A nanobody against an actinomycete beta-hydroxyacyl-ACP dehydratase

A glutamine near the end of a helix marked this site on the beta-hydroxyacyl-ACP dehydratase of Actinomycetes, lying in sequence between a pair of leucines and an acidic loop. Nanobody mutants directed at the site were each compared with the best design so far, called the working design. Nothing was measured at the bench: all structures and effects on binding were computed predictions.

Target sequence: MLEYADLTAILPHRHPILQVDRVLEVEPGRRIVATKAVTGTEPCFAGLAEGLPQSAYAYPAALIVESLGQAGAVLWLLSAQAGGETPEGTLVFGAARDFEFLGAAYPGDVLRHEVVVESLKPNSAVMRGETWVGERRIAVVGSMLAVARPDTELAAGPTG

Starting nanobody: EVQLVESGGGLVKPGGSLRLSCAASGFTIYVRPLAWFRQAPGKEREFVSAIGYMGKTKYADSVKGRFTISRDNAKNSLYLQMNSLRAEDTAVYYCAAKATLLRRGWGPENFDYWGQGTLVTVSS

Predicted starting complex, target first:
Amino acid sequence: MLEYADLTAILPHRHPILQVDRVLEVEPGRRIVATKAVTGTEPCFAGLAEGLPQSAYAYPAALIVESLGQAGAVLWLLSAQAGGETPEGTLVFGAARDFEFLGAAYPGDVLRHEVVVESLKPNSAVMRGETWVGERRIAVVGSMLAVARPDTELAAGPTG
Amino acid sequence: EVQLVESGGGLVKPGGSLRLSCAASGFTIYVRPLAWFRQAPGKEREFVSAIGYMGKTKYADSVKGRFTISRDNAKNSLYLQMNSLRAEDTAVYYCAAKATLLRRGWGPENFDYWGQGTLVTVSS
Repeated sequence: MLEYADLTAILPHRHPILQVDRVLEVEPGRRIVATKAVTGTEPCFAGLAEGLPQSAYAYPAALIVESLGQAGAVLWLLSAQAGGETPEGTLVFGAARDFEFLGAAYPGDVLRHEVVVESLKPNSAVMRGETWVGERRIAVVGSMLAVARPDTELAAGPTG
Repeated sequence: EVQLVESGGGLVKPGGSLRLSCAASGFTIYVRPLAWFRQAPGKEREFVSAIGYMGKTKYADSVKGRFTISRDNAKNSLYLQMNSLRAEDTAVYYCAAKATLLRRGWGPENFDYWGQGTLVTVSS
């Protein structure tokens, strides 16, 4: 299990855009299970009019996918550092594709993100992710690409 | 405030042993890659050993089989057991930690937090 303090050591994201609360399970190079609680204090609910129906408080699909993507980023960052012989490079989280939006989450719900590595190469990974609330699958990202890029491209600047 | 504090350096004869410690404060070490570096007088800082997430280790060829890196997550501390010491092991030894997992590699440019160093002298 990784707690929020561990996540701040892994991910560069910070409040209010760090959207993973804890990791329940992680097997580097294979899979992760992570959670994000949805609360009434979320920034996305700020400034809403009074008297709105329950449906107005659905956690936005874009934020569900962002939270799921951050779980995938944790998996990639830990997987890319897991070996004792670690090639040089900067780790980048790339494109995500094949979205399915199957349900909603509301304040009081917990998003459970399940991400698996489908293809692993020395400098890249392709992952698939799903988000659940209880036994309901609410979102899928069918393909998430992550890569390691040589630092020589980043160090080519005048101060590098 | 993040701090790394080395201890355990000293004078030792060739063939002797020392154990270096590095106490971390202001952050937890559990998920972070950690390393020991050393710098002899007039030379560049060089990699000695590293330990990553899940406890996998790497050693410079010059120390492999003689040095053992370890950590204690409960004490938030990193260790280097140095056996069969040689004159060429004389250096200031530095504990280092990465602030981010975004950069791979064990060169000193990939580490953001550094201790003050502890002197190890191997002499007859």

Residues were numbered sequentially along each chain, without an antibody numbering scheme.

Y30K replaced a CDR1 tyrosine that rested against target Leu2. The predicted consequence was stronger binding, and the mutation was kept. Lysine still touched Leu2, while adding a hydrogen bond to the backbone of target Met1 and a salt bridge to Asp6. These polar contacts probably accounted for the gain.

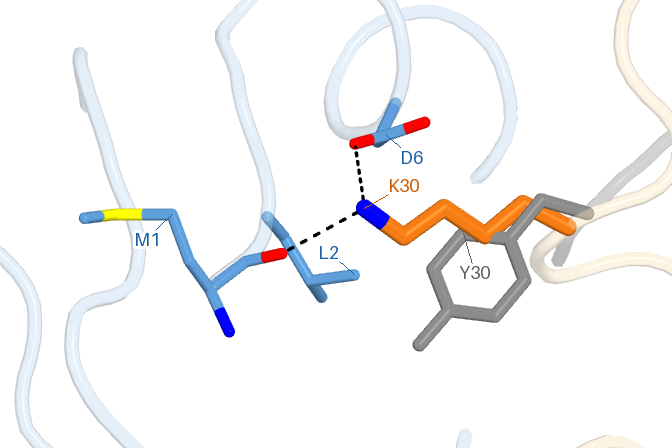
Y30K beside target Met1, Leu2 and Asp6, with the old side chain in gray, the new one in orange and target residues in blue. Here and below, any dashes link polar atoms that lie close in one sampled model; the discussion ignores those that don't recur across predictions.

M54G removed a CDR2 side chain that lay against target Pro28. Of the mutant and the working design, the better predicted binder was the mutant, which was carried forward. Glycine made no lasting contact; elsewhere, binder Arg104 gained target Gln81 and binder Leu102 lost target Leu77. The contacts did not readily explain the improvement.

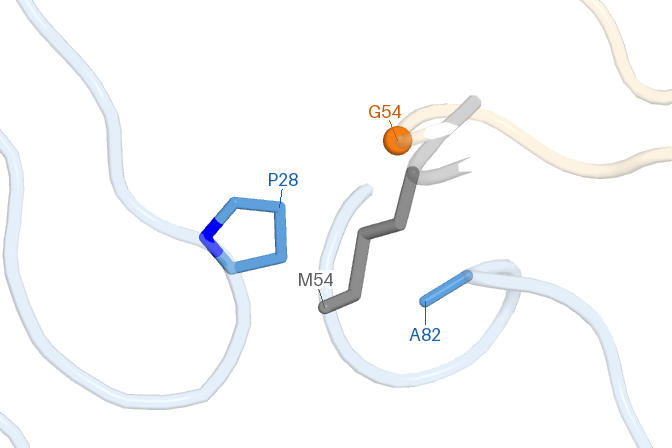
M54G near target Pro28 and Ala82.

R32Q altered a CDR1 arginine that only grazed target Ala9. Following this mutation, modelled binding was reduced, and arginine stayed. Glutamine formed a hydrogen bond to the Ala9 backbone, which perhaps failed to make up for the lost charge or length.

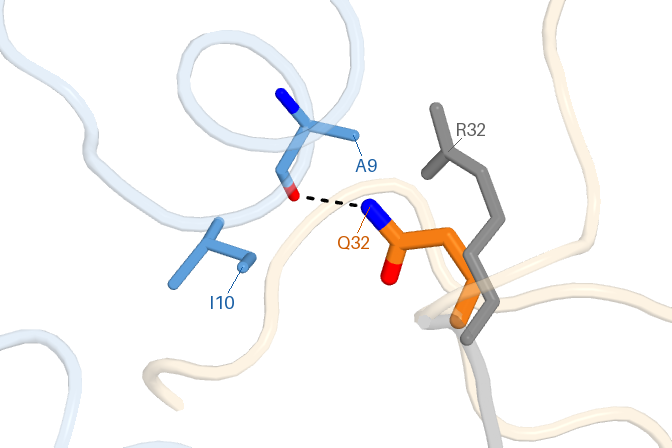
R32Q near target Ala9 and Ile10.

Y53W enlarged the CDR2 ring seated on target Val26, Pro28 and Leu78. The computed result was weaker binding, so the mutant was set aside. Tryptophan kept those partners and reached target Leu2, while binder Arg104 lost Gln81. The larger ring may have fitted this nonpolar patch less comfortably despite covering more of it.

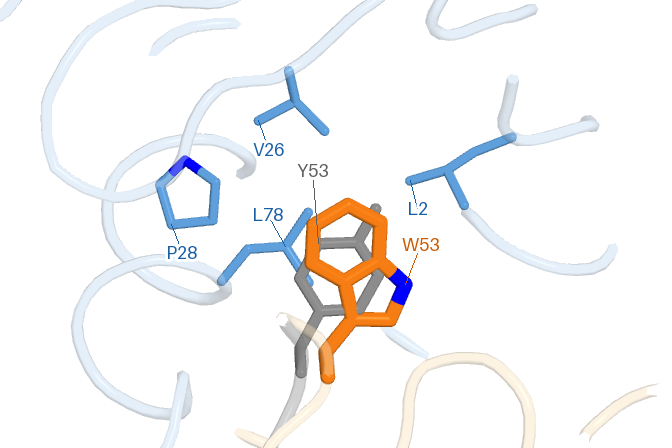
Y53W with target Leu2, Val26, Pro28 and Leu78.

G52S added a side chain to a CDR2 glycine that brushed target Gln81 and Ala82. The prediction favored the working design. Serine lay against target Gly84 and the nanobody shifted, gaining contacts at target Asp6 and Ala9 but losing others, including that of binder Tyr53 with Val26. Serine apparently offered too little to offset those losses.

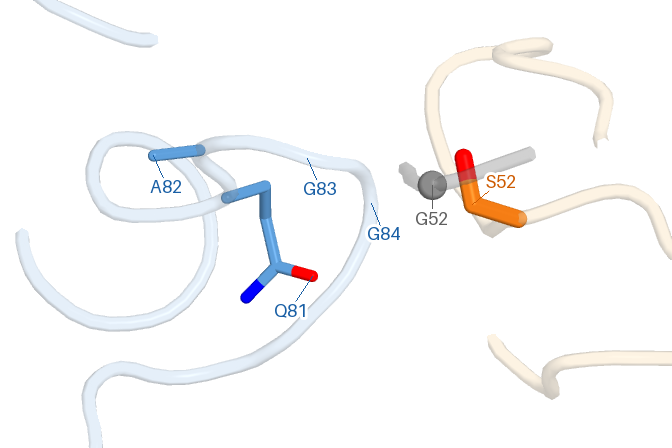
G52S beside target Gln81 through Gly84.

R103N changed a CDR3 arginine whose backbone was hydrogen-bonded to target Gln81. Predicted binding fell, and the mutation was dropped. Asparagine only skimmed the target, and binder Lys58 lost its salt bridge to Glu85, although binder Arg104 gained some contacts. Arginine may have helped through its charge or by positioning the loop.

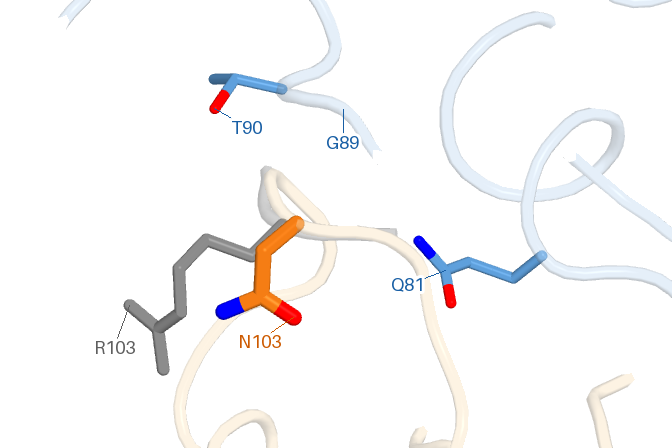
R103N with target Gln81, Gly89 and Thr90.

W106Q replaced a CDR3 tryptophan that leaned on target Thr86 and donated a hydrogen bond to the Gly84 backbone. The expected effect was weaker binding, so tryptophan remained. Glutamine made only glancing contact with target Gly84 and Glu88, suggesting that a flexible amide could not stand in for a broad, rigid ring.

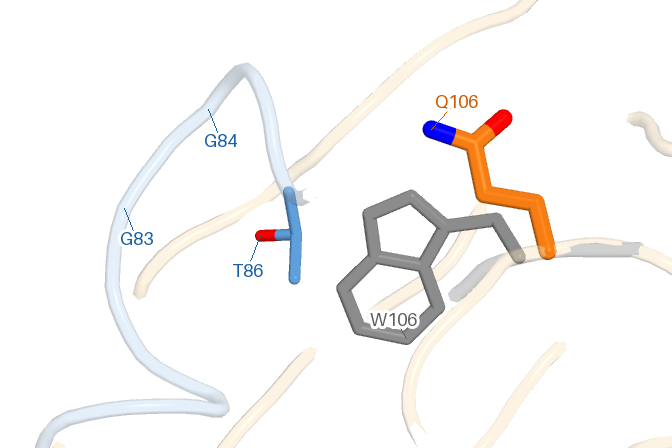
W106Q near target Gly83, Gly84 and Thr86.

K98E reversed the charge of a CDR3 lysine hydrogen-bonded to target Gln81. The working design was by far the better predicted binder. Glutamate found no steady partner, and the backbones of binder Leu101 and Arg103 also lost their bonds to Gln81. A negative charge probably unsettled this network and was ill suited to an already acidic site.

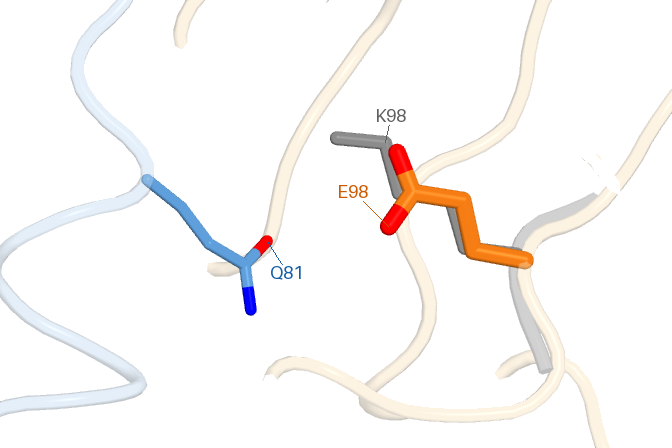
K98E beside target Gln81.

G52P put proline in place of the glycine that lightly touched target Gln81 and Ala82. Modelled binding was essentially unaltered, and glycine was retained. Proline sat more closely against both residues, but binder Trp106 lost its hydrogen bond to Gly84 as binder Lys58 gained one. These and other exchanges seemed to cancel.

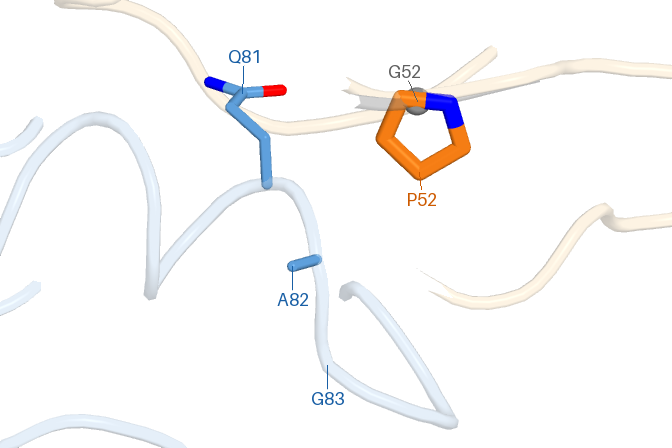
G52P with target Gln81, Ala82 and Gly83.

Y53N substituted a small amide for the ring covering target Val26, Pro28 and Leu78. The predicted consequence was weakened binding, and tyrosine stayed. Asparagine touched Leu78 and Gln81 and bonded to the Leu78 backbone, but left Val26 and Pro28. Taken with the tryptophan mutant, this suggested that the patch suited a ring of tyrosine's size.

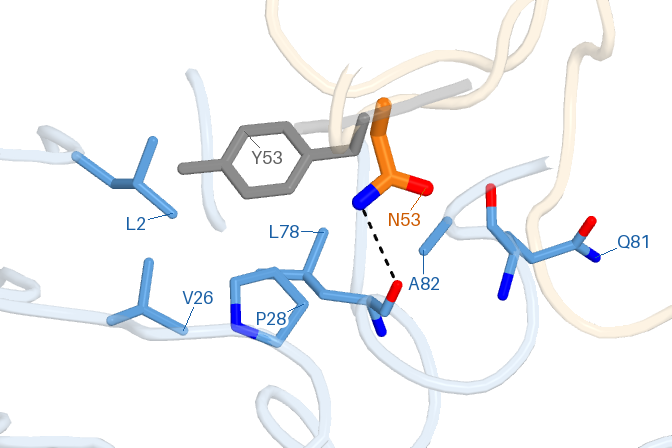
Y53N among target Leu2, Val26, Pro28, Leu78, Gln81 and Ala82.

K98N exchanged the lysine bonded to target Gln81 for a shorter, neutral residue. Of the two designs, the working design was expected to bind better. Asparagine made no stable contact, although the neighboring backbone bonds to Gln81 survived. Losing the lysine thus appeared costly in itself, and reversing its charge more so.

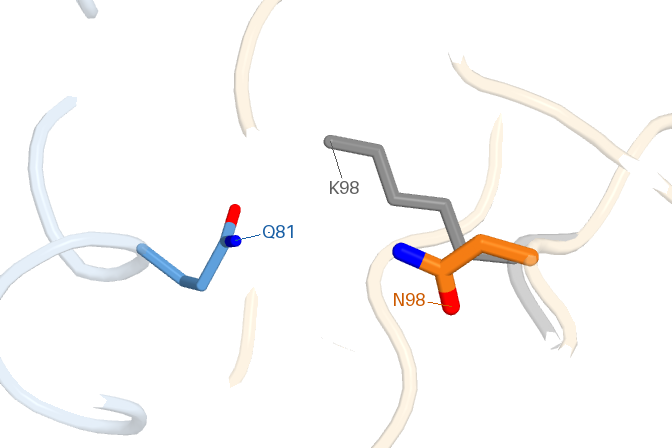
K98N beside target Gln81.

L102Q changed a CDR3 leucine joined to target Leu91 by a hydrogen bond between backbones. Afterward, computed binding was about the same, and leucine was left in place. Glutamine preserved the bond and touched target Pro12. The tolerance plausibly reflected an interaction made through the main chain.

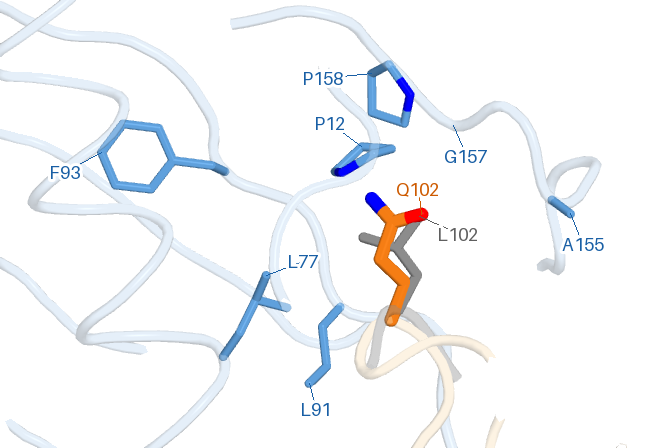
L102Q amid target residues including Pro12, Leu77, Leu91 and Phe93.

G52N introduced an amide where glycine had made faint contact with target Gln81 and Ala82. The modelled result was strengthened binding, and the mutant became the working design. Asparagine formed hydrogen bonds to the backbones of target Gln81 and Gly84. The nanobody shifted, with its Thr28 bonding to Asp6 as its Lys30 gave up the salt bridge there. Serine had also moved the nanobody, so the likelier source of the gain was the bonding to the target backbone, which neither serine nor proline supplied.

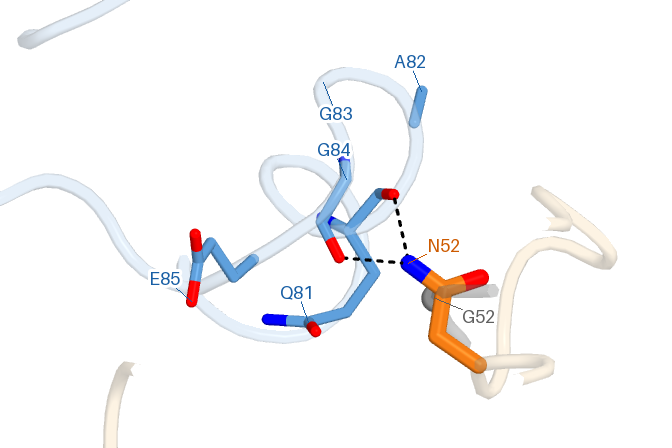
G52N beside target Gln81 through Glu85.

R104S shortened a CDR3 arginine that now lay along target Glu85 and Glu88, forming a salt bridge to Glu85 and a hydrogen bond to the Thr86 backbone. The prediction favored the working design by a wide margin. In a shifted pose, serine bonded to the backbones of target Pro87 and Gly89 and touched Leu91, while binder Asn52 lost its bond to Gly84. The new contacts were presumably a poor trade for a long, positive side chain on the acidic loop.

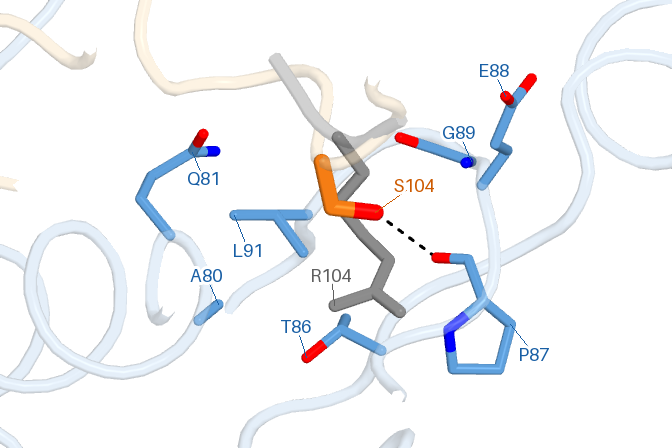
R104S near target Thr86 through Gly89 and Leu91, with the old binder laid onto the new pose.

L101K placed a charge on a CDR3 position where leucine nestled against target Ile10 and Gln81, its backbone bonded to Ala9 and Thr86. Following the mutation, predicted binding was greatly reduced, and leucine was kept. The mutant could not be placed reliably on the target, so its contacts were unknown. The cost of burying a charge beside Ile10 was a plausible cause.

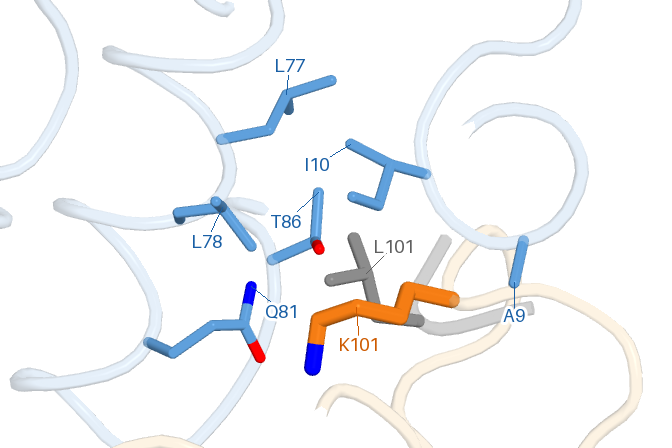
L101K laid onto the earlier design's pose, among target Ala9, Ile10, Leu77, Leu78, Gln81 and Thr86.

The best design overall was Y30K+G52N+M54G, which had a confidently modelled interface and was predicted to bind far better than the starting nanobody.

Final nanobody: EVQLVESGGGLVKPGGSLRLSCAASGFTIKVRPLAWFRQAPGKEREFVSAINYGGKTKYADSVKGRFTISRDNAKNSLYLQMNSLRAEDTAVYYCAAKATLLRRGWGPENFDYWGQGTLVTVSS

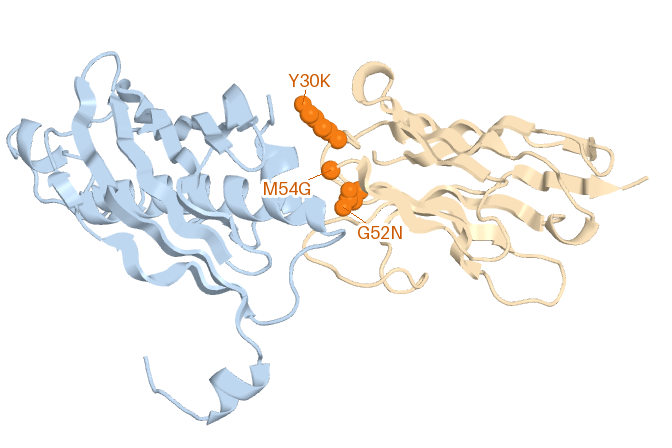
The final complex, with the target in pale blue, the binder in pale orange and side chains that differ from the start as orange spheres.

The predictions favored a binder that matched both the nonpolar and the acidic parts of this site. In CDR3, that meant a nonpolar Leu101 against target Ile10, a long, positive Arg104 at Glu85 and Glu88, and a lysine at 98, with support from Trp106 and Arg103. In CDR2, they favored Tyr53 over target Pro28 and Leu78, an Asn52 amide reaching the target backbone, and glycine over methionine at 54. In CDR1, they preferred the basic Lys30 and Arg32, although the Lys30 salt bridge did not persist in the final pose. Binder position 102 tolerated glutamine. The changes to avoid were chiefly a charge at 101, an acid at 98 and a short side chain at 104, followed by enlarging the ring at 53 or trading the rings at 53 and 106 for amides.